Antibody Fv variants against a Tsukamurella YbaB/EbfC protein

The target was a YbaB/EbfC DNA-binding family protein from Tsukamurella.

Target sequence: MSIATSTNGGLRVRANDQGTPLQITIEPGELRREPQELANAIVRLCAEAATSAGLARRAELERAGVAEPVLRALRLPEPPPRTPSAVVDEGIDSWLRRG

Starting Fv, numbered sequentially along each chain: VH: QVQLVQSGAEVKKPGASVKVSCKASGYTFTSYLMHWVRQAPGQGLEWMGFIFAKNGGKKYNEKFKGKATMTSDTSASTAYMELSSLRSDDTAVYYCARETVSHDSVLDYWGQGTTVTVSS VL: DIVMTQSPSTLSASVGDRVTITCKASQSIGSSLAWYQQKPGKAPKLLISDASTLESGVPSRFSGSGSGTEFTLTISSLQPDDFATYFCQQTFDIPATFGQGTKLEIK

The predicted pose of the binder on its target:
Amino acid sequence: MSIATSTNGGLRVRANDQGTPLQITIEPGELRREPQELANAIVRLCAEAATSAGLARRAELERAGVAEPVLRALRLPEPPPRTPSAVVDEGIDSWLRRG
Amino acid sequence: QVQLVQSGAEVKKPGASVKVSCKASGYTFTSYLMHWVRQAPGQGLEWMGFIFAKNGGKKYNEKFKGKATMTSDTSASTAYMELSSLRSDDTAVYYCARETVSHDSVLDYWGQGTTVTVSS
Amino acid sequence: DIVMTQSPSTLSASVGDRVTITCKASQSIGSSLAWYQQKPGKAPKLLISDASTLESGVPSRFSGSGSGTEFTLTISSLQPDDFATYFCQQTFDIPATFGQGTKLEIK
């Protein structure tokens, strides 16, 4: 299983190992949002949870010795390139340095 | 094996601040929510909030807004909780605890606790 | 906030006894309830999630039941290692409140 959470903590999605959403948590304050905006945010979290599930499965298969061509055939997501350690306070992709 | 190791005991004077650390190992730190729970001497457990290390998403129990600040450092697999403007009634053991991926707020692994004592 | 009330606050029992601890929620929480065991000077240990699901490594003499507003933790044959304080926690809504605890003591 995997989880994705909005930055204010008000929306959370749990997905199974195949990336299927099993649970969506909506804090009451989120219900004041425009309905389509809320729906789109939930769809994004579902996609994030599915990507996290795929990355976890890829890492498991890599530890078991599964080769890259097999991983590609399974259509598992590839982890993003690791940013230099100097970009630490805001996480990996909070902003990109121009350079 | 999953392990949460917290920083050592702290003795502080009223008005000071303290920052408790919780270093995680044995799992992917960014894939799980981390909660903070406190226990005053001889008292029960009190939920303080959670943080999601992947994006910094967090929720506080309203009781602790303005008192507690939760942060994390993903490169160090470490969660932090800072308590400001300490008072004697902030004396407690403070735990970090990991949320299971299967259920909201169910805490499957706990740190050993950090005792914060606030006295004149 | 959802208030969780445990009973009894203190329970005295002997090795081999069947023990039941009750937890009552101030509103329906479905099956969203966890049980923890805490020994002096130690962190809580998760025993049961989702009202009745036994966590890996927890002895089968522990069981949980209930839904809605009333829940029980049962120890079918008490062992020396089971003398501790037990907490329920509702996992339905934020803040994820705990019961006040039940101290299980040697009679």
């Amino acid at each position: 299983m995997s989880i994705a959470t909005s930055t204010n903590g008000g929306l959370r999605v749990r997905a199974n190992d195949q990336g299927t959403p099993l649970q969506i948590t909506i804090e009451p304050g989120e219900l004041r949002r425009e309905p389509q905006e809320l729906a789109n945010a939930i769809v994004r979290l579902c996609a994030e949870a599915a990507t996290s599930a795929g990355l976890a499965r890829r890492a498991e298969l890599e530890r078991a010795g599964v080769a890259e061509p097999v991983l590609r055939a399974l259509r598992l997501p590839e982890p993003p390139p690791r940013t230099p350690s100097a970009v630490v306070d805001e996480g990996i992709d909070s902003w990109l340095r121009r350079g | 094996q999953v392990q949460l190791v917290q920083s050592g005991a702290e003795v502080k004077k009223p008005g000071a601040s303290v920052k408790v650390s919780c270093k995680a190992s044995g799992y992917t730190f960014t894939s799980y929510l981390m909660h903070w729970v406190r226990q005053a001497p001889g008292q029960g457990l009190e939920w303080m909030g959670f943080i999601f290390a992947k994006n910094g998403g967090k929720k506080y129990n309203e009781k602790f807004k303005g008192k507690a600040t939760m942060t994390s450092d993903t490169s160090a697999s470490t969660a932090y909780m800072e308590l400001s403007s300490l008072r004697s009634d902030d004396t407690a053991v403070y735990y970090c605890a990991r949320e299971t991926v299967s259920h909201d707020s169910v805490l499957d692994y706990w740190g050993q606790g950090t005792t914060v004592t606030v006295s004149s | 906030d959802i208030v969780m009330t445990q009973s009894p606050s203190t329970l005295s029992a002997s090795v081999g006894d069947r023990v039941t601890i009750t937890c009552k929620a101030s509103q329906s929480i479905g099956s969203s309830l966890a049980w923890y065991q805490q020994k002096p000077g130690k962190a809580p240990k998760l025993l049961i999630s989702d009202a009745s699901t036994l966590e890996s490594g927890v002895p089968s003499r522990f069981s949980g039941s209930g839904s809605g507003t009333e829940f029980t933790l049962t120890i079918s044959s008490l062992q020396p290692d089971d003398f501790a304080t037990y907490f329920c926690q509702q996992t339905f809504d934020i803040p994820a409140t705990f019961g006040q605890g039940t101290k299980l003591e040697i009679k």

All structures and outcomes here were computational predictions, and nothing was measured in a laboratory.

1. Heavy F50E made predicted binding far weaker than that of the starting design. Heavy Phe50, in CDR-H2, had rested against target Gly9 and Arg12, and with glutamate there the Fv could not be placed reliably. An acid might seem a natural partner for arginine, but this spot probably needed the broad nonpolar face of the ring. The starting design was kept.

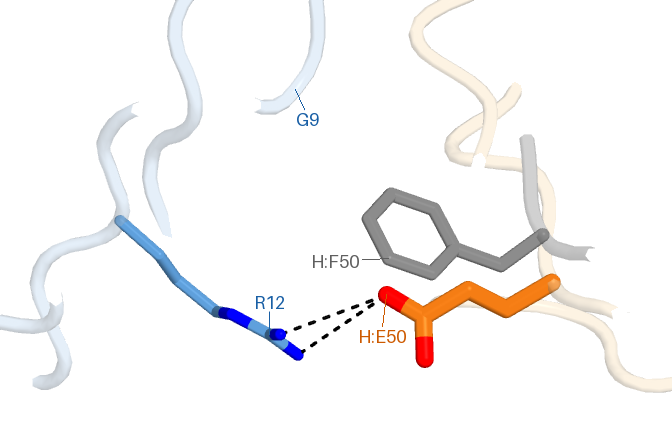
Heavy F50E near target Gly9 and Arg12, with the old side chain in gray, the new one in orange and target residues in blue. Each close-up shows one of several predicted models, with close polar atoms joined by dashes; only those that persist from model to model count as bonds in the text.

2. Heavy V101L gave stronger predicted binding and became the best design so far. At this CDR-H3 position, both valine and leucine lay against target Met1 and hydrogen-bonded through their backbone to target Arg14. The contacts did not explain the gain, though the longer leucine may have covered the nonpolar surface at the target's N-terminus more fully.

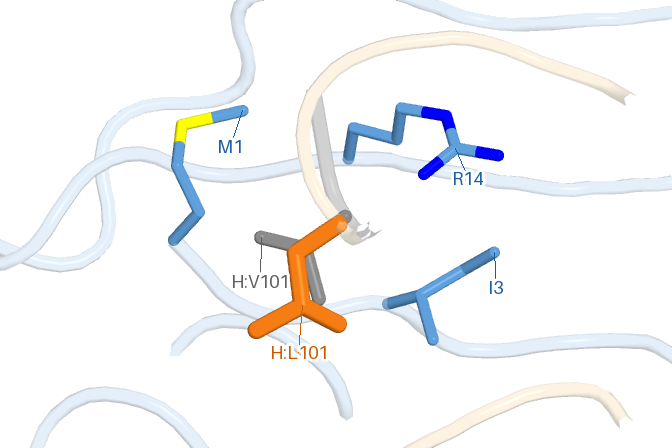
Heavy V101L with target Met1, Ile3 and Arg14.

3. With heavy L33N/D104T, predicted binding was much weaker than for the best design so far, and the pair was dropped. Heavy Leu33 in CDR-H1 had touched target Ile3. Heavy Asp104 in CDR-H3 had formed salt bridges with target Arg12 and Arg14 and hydrogen bonds with target Gln23 and Thr25. No dependable complex emerged. Losing either the nonpolar contact or the charge between two arginines could have been responsible.

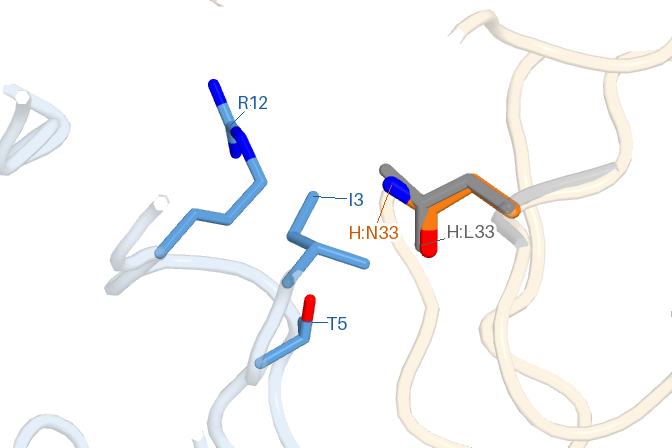
Heavy L33N, overlaid on the earlier design's pose, with target Ile3, Thr5 and Arg12.

4. Heavy H103T/light I94L left predicted binding about the same and was not carried forward. Heavy His103 in CDR-H3 had made a backbone hydrogen bond to target Arg14, which threonine only grazed. In CDR-L3, light Leu94 leaned on target Glu27 as isoleucine had. The result suggested that this hydrogen bond was dispensable and that a similar aliphatic side chain could serve at light 94.

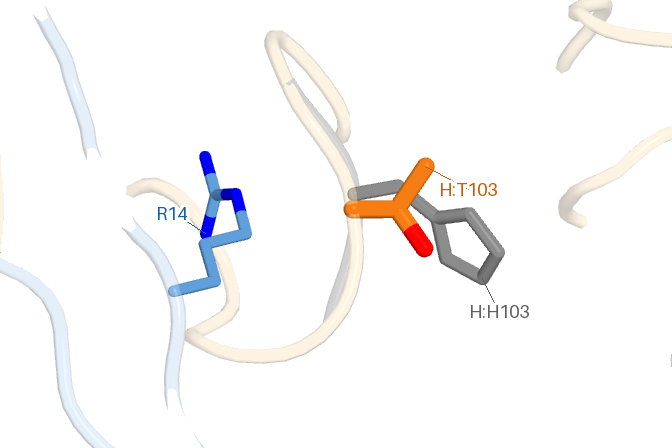
Heavy H103T beside target Arg14.

5. Heavy M34I/F50Y was set aside after predicted binding came out far weaker. Heavy position 34, in CDR-H1, had no consistent target contact with either residue. Heavy Tyr50 traded phenylalanine's packing against target Gly9 and Arg12 for a hydrogen bond to the Gly9 backbone. New salt bridges, from heavy Lys59 to target Glu27 and from heavy Glu99 to target Arg12, did not rescue the variant. The added hydroxyl may have displaced the ring, or heavy Ile34 may have altered the loop's support.

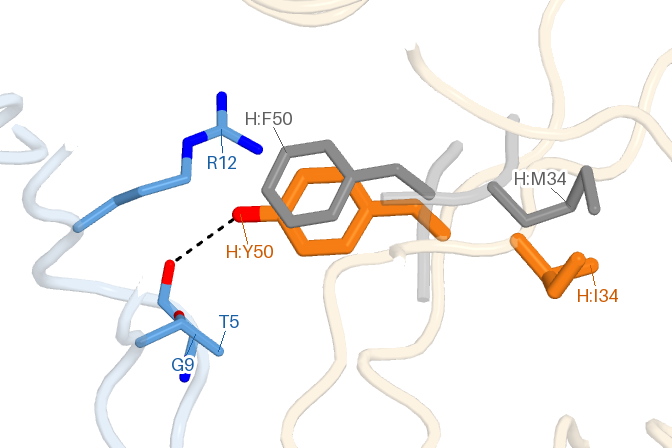
Heavy M34I/F50Y with target Thr5, Gly9 and Arg12.

6. Predicted binding was stronger with heavy L33I/light D93S, which became the best design so far. Heavy Ile33 preserved the nonpolar contact with target Ile3. Light Asp93 in CDR-L3 had held a negative charge close to target Glu27, whereas the neutral serine only brushed it. Elsewhere, heavy Glu99 gained a salt bridge to target Arg12, and heavy Asp104 settled against target Arg12 and Thr25 while losing its hydrogen bond to target Gln23. Relief of charge repulsion was a plausible cause, although neither change was tested alone.

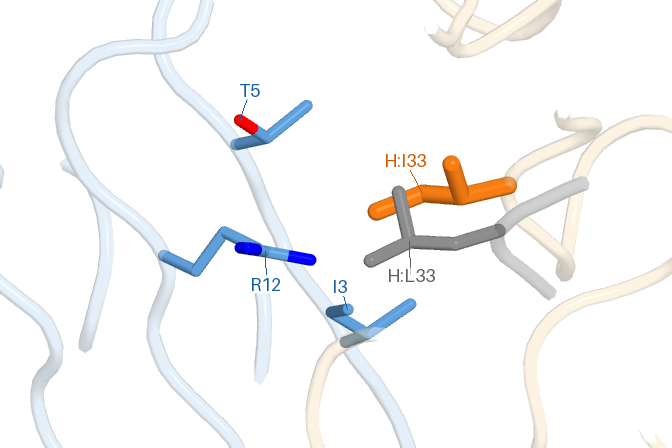
Heavy L33I with target Ile3, Thr5 and Arg12.

7. Heavy F52R led to much weaker predicted binding and was discarded. Heavy Phe52 in CDR-H2 had lain across Ile3, Ala4 and Thr5 on a target strand, and the arginine variant had no well-defined binding mode. A flexible, charged side chain was probably a poor substitute for a ring on this largely nonpolar patch.

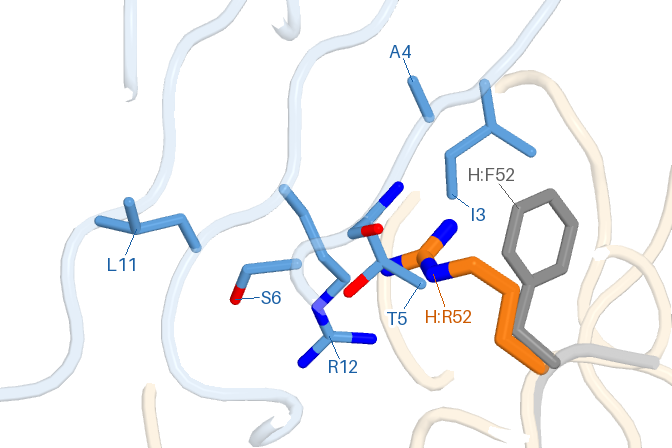
Heavy F52R, overlaid on the earlier design's pose, with target Ile3, Ala4, Thr5, Ser6, Leu11 and Arg12.

8. For heavy S102R/light I94K, predicted binding was far weaker, and neither change was kept. Heavy Arg102 in CDR-H3 only skimmed target Met1 and Arg14, much as serine had. Light Lys94 replaced isoleucine's packing against target Glu27 with a salt bridge, but also brought a positive charge near target Arg12. Heavy Asp104 lost its salt bridge to target Arg14 and its packing against target Thr25. Added positive charge from either change may have unsettled the pairing around the target's arginines.

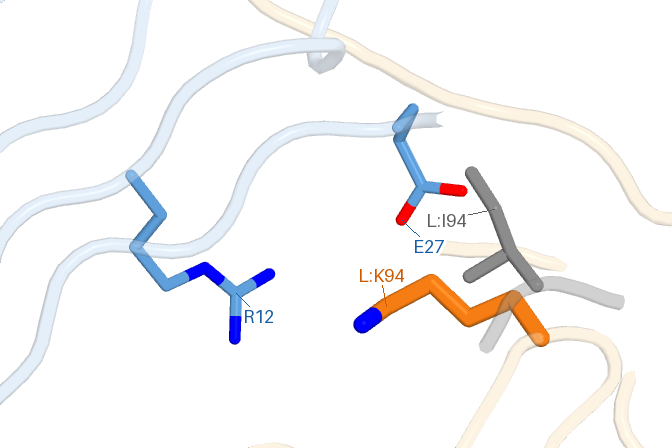
Light I94K with target Arg12 and Glu27.

9. Heavy T30Q made no appreciable difference to predicted binding, so threonine stayed. Heavy Thr30 in CDR-H1 had touched Trp95 near the target's C-terminus, while glutamine found no lasting partner. That contact therefore seemed to contribute little.

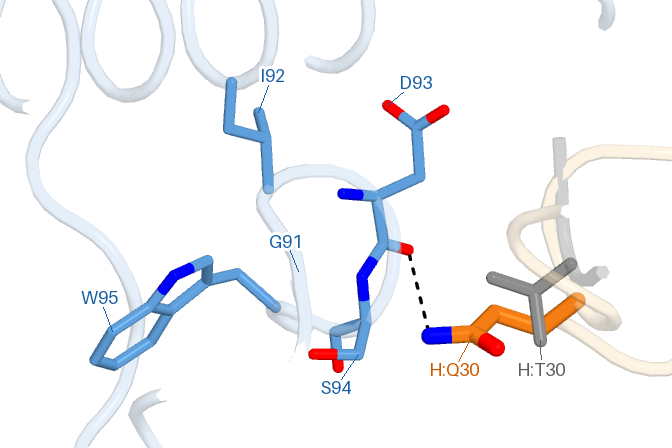
Heavy T30Q with target Gly91, Ile92, Asp93, Ser94 and Trp95.

10. Predicted binding was essentially unchanged by heavy T30N/S102L, and the best design so far stood. Heavy Asn30 gave up the contact with target Trp95, and heavy Leu102, like serine, made only glancing contact with target Met1, Arg14 and Gln23. Both positions appeared peripheral, with little for a larger nonpolar side chain to gain at heavy 102.

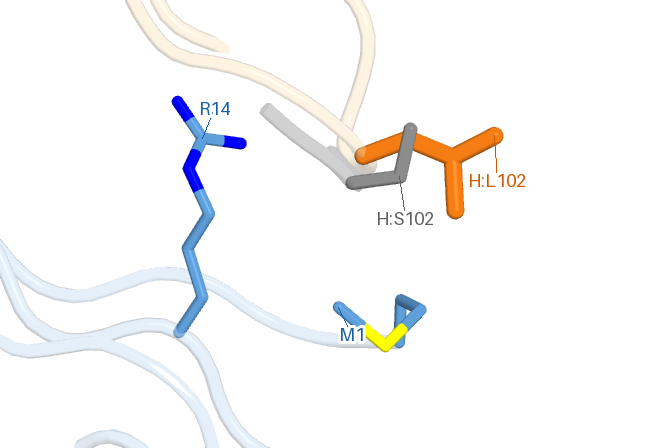
Heavy S102L near target Met1 and Arg14.

11. Heavy G57Q/light I94H produced far weaker predicted binding and was dropped. Heavy Gly57 in CDR-H2 had sat just within reach of target Ser6 and Thr7, and light Ile94 had rested on target Glu27. The variant's position on the target was uncertain. Glutamine may have crowded the target loop or strained a turn suited to glycine, while histidine may have fitted less well than an aliphatic residue.

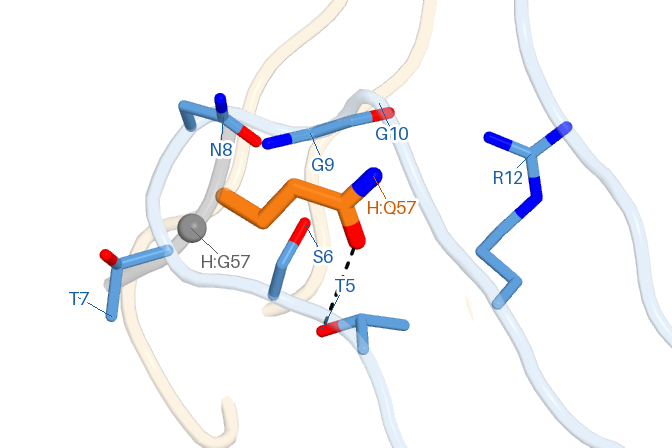
Heavy G57Q with target Thr5 through Gly10 and Arg12.

12. Heavy K59S/light S93Q yielded stronger predicted binding and took over as the best design so far. Heavy Lys59 in CDR-H2 had pressed against target Gly9, whereas serine only brushed target Asn8 and Gly9. Light Ser93 had scarcely reached target Glu27, and the longer glutamine now lay against target Pro28. The gain came even though heavy Glu99 lost its salt bridge to target Arg12, heavy Asp104 its packing against that arginine, and heavy His103 its backbone hydrogen bond to target Arg14. The new proline contact, the removal of a positive charge, or both may have helped.

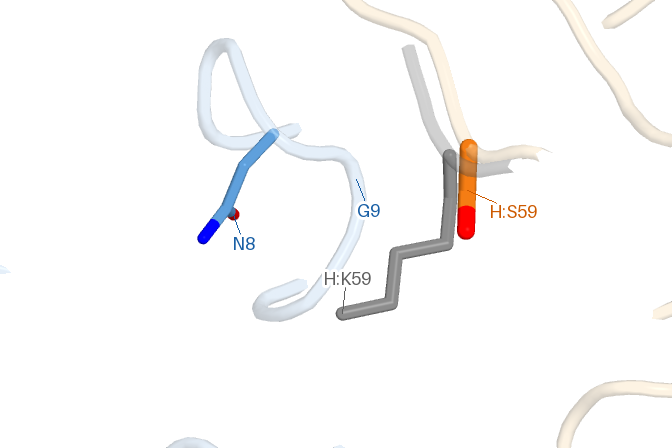
Heavy K59S beside target Asn8 and Gly9.

13. With heavy E99N, predicted binding became much weaker, so glutamate was retained. Heavy Glu99 in CDR-H3 had formed a salt bridge with target Arg14, and no convincing complex was obtained with asparagine. Being shorter and neutral, the amide presumably could not replace that charge pairing.

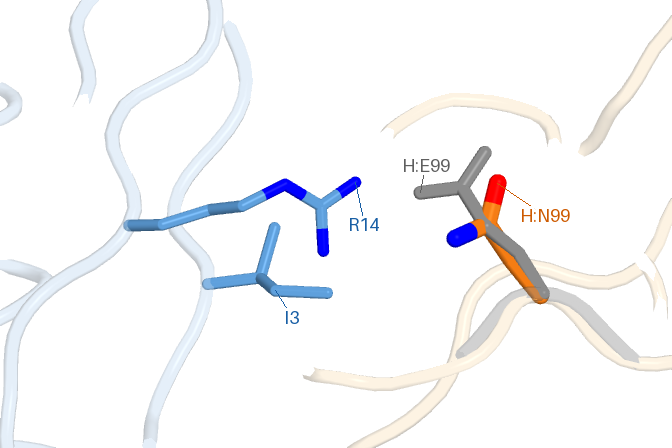
Heavy E99N, overlaid on the earlier design's pose, with target Ile3 and Arg14.

14. Heavy G57Q/K58H was rejected for far weaker predicted binding. In CDR-H2, heavy Gly57 had lightly touched target Thr5, Ser6 and Thr7, and heavy Lys58 had shared a backbone-to-backbone hydrogen bond with target Thr7. The variant could not be placed with confidence. Histidine can in principle make the same backbone bond, and both variants containing G57Q fared badly, which cast suspicion on the loss of glycine without isolating it.

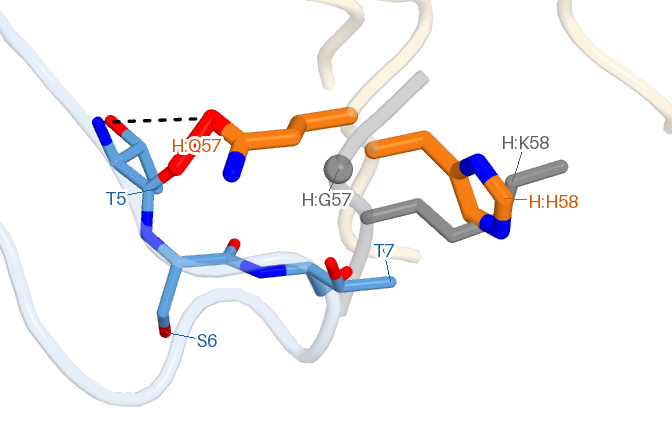
Heavy G57Q/K58H with target Thr5, Ser6 and Thr7.

15. Heavy E99V left predicted binding far weaker and was not kept. Valine removed the acid that had paired with target Arg14, and no reliable arrangement of the complex was found. Since neither a polar nor a nonpolar neutral residue had served here, glutamate's charge, perhaps along with its reach, seemed to be what mattered.

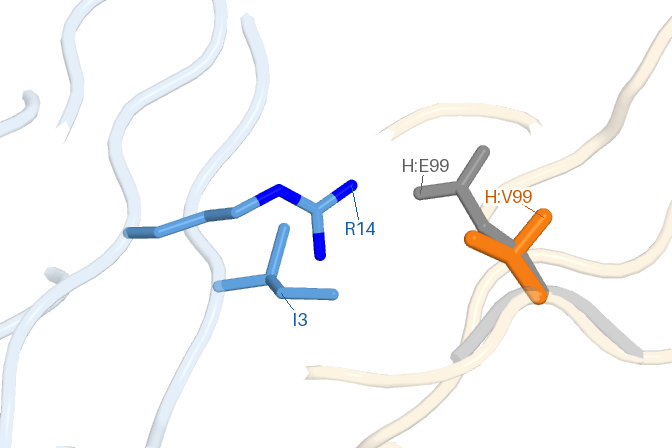
Heavy E99V, overlaid on the earlier design's pose, with target Ile3 and Arg14.

16. Predicted binding was much weaker for heavy K54Y/D104E, and the pair was set aside. Heavy Lys54 in CDR-H2 had hydrogen-bonded to Ser52 on a target helix, while tyrosine made no persistent contact. Heavy Glu104 kept the salt bridges to target Arg12 and Arg14 and lay against target Arg12 and Thr25, but lacked aspartate's hydrogen bond to Thr25. Either lost hydrogen bond, or the longer acid's fit, could have accounted for the drop.

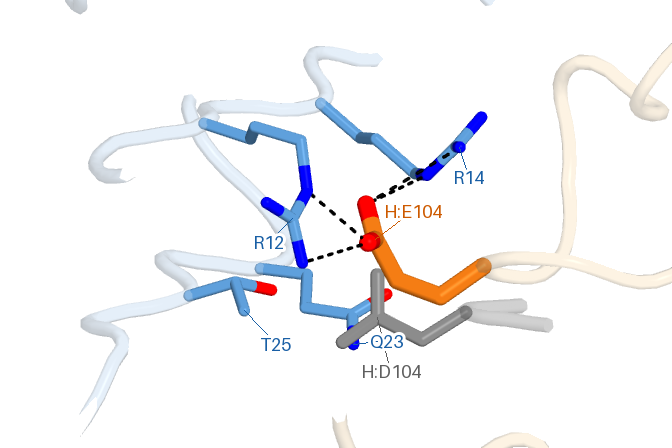
Heavy D104E with target Arg12, Arg14, Gln23 and Thr25.

17. Heavy K58M/L101G resulted in far weaker predicted binding and was discarded. Heavy Lys58 had bonded to target Thr7 through its backbone, and heavy Leu101 had covered target Met1 and Ile3 while its backbone bonded to target Arg14. The variant had no trustworthy placement. Glycine would remove that nonpolar cover and might loosen CDR-H3, though an effect of the methionine could not be excluded.

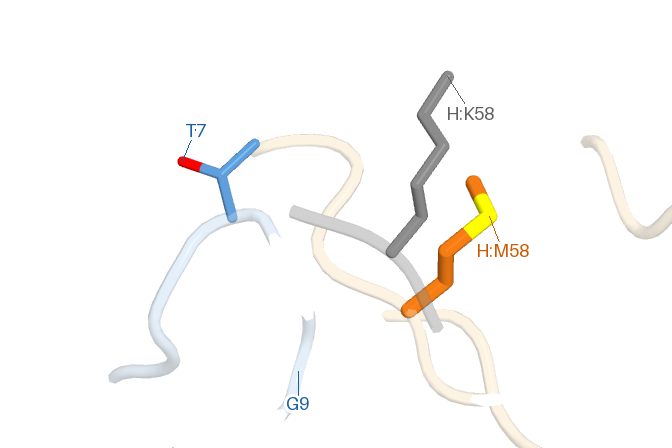
Heavy K58M near target Thr7 and Gly9.

Variant 12 was the best design overall, with far stronger predicted binding than the start. It differed from the start by heavy L33I/K59S/V101L and light D93Q.

Final Fv: VH: QVQLVQSGAEVKKPGASVKVSCKASGYTFTSYIMHWVRQAPGQGLEWMGFIFAKNGGKSYNEKFKGKATMTSDTSASTAYMELSSLRSDDTAVYYCARETLSHDSVLDYWGQGTTVTVSS VL: DIVMTQSPSTLSASVGDRVTITCKASQSIGSSLAWYQQKPGKAPKLLISDASTLESGVPSRFSGSGSGTEFTLTISSLQPDDFATYFCQQTFQIPATFGQGTKLEIK

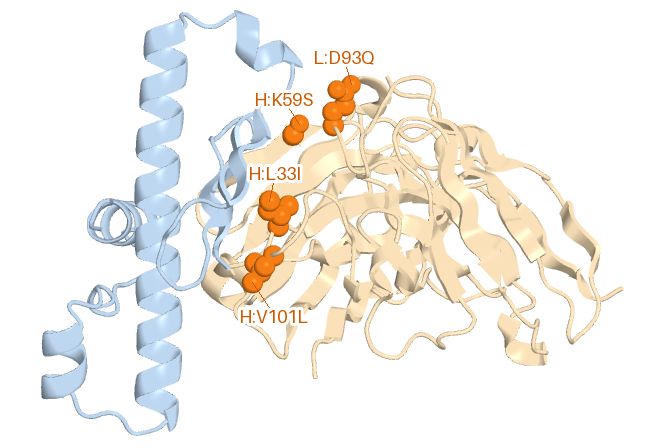
The whole final complex, with the target in pale blue, the binder in pale orange and side chains that differ from the start as orange spheres.

Against this target, the predictions favored acids facing the two strand arginines: heavy Glu99 for target Arg14, and heavy Asp104 for target Arg12, Arg14 and neighboring Thr25. Around them they favored nonpolar cover, with heavy Phe50 on target Gly9 and Arg12, heavy Ile33 and Phe52 on target Ile3 and Thr5, and heavy Leu101 on target Met1 and Ile3. Hydrogen bonds joined heavy Lys54, Asn55 and Lys58 to target Ser52, Thr5 and Thr7 respectively, and the backbone of heavy Thr100 and Leu101 to target Arg14. On the light chain, neutral Gln93 and aliphatic Ile94 suited target Pro28 and Glu27.

The predictions most clearly disfavored a neutral residue at heavy 99 and a charged replacement for either phenylalanine. Less certainly, because the evidence came from paired changes, they argued against altering heavy Asp104, enlarging heavy Gly57, stripping the side chain from heavy 101, placing an acid beside target Glu27, or adding positive charge near target Arg12 and Arg14.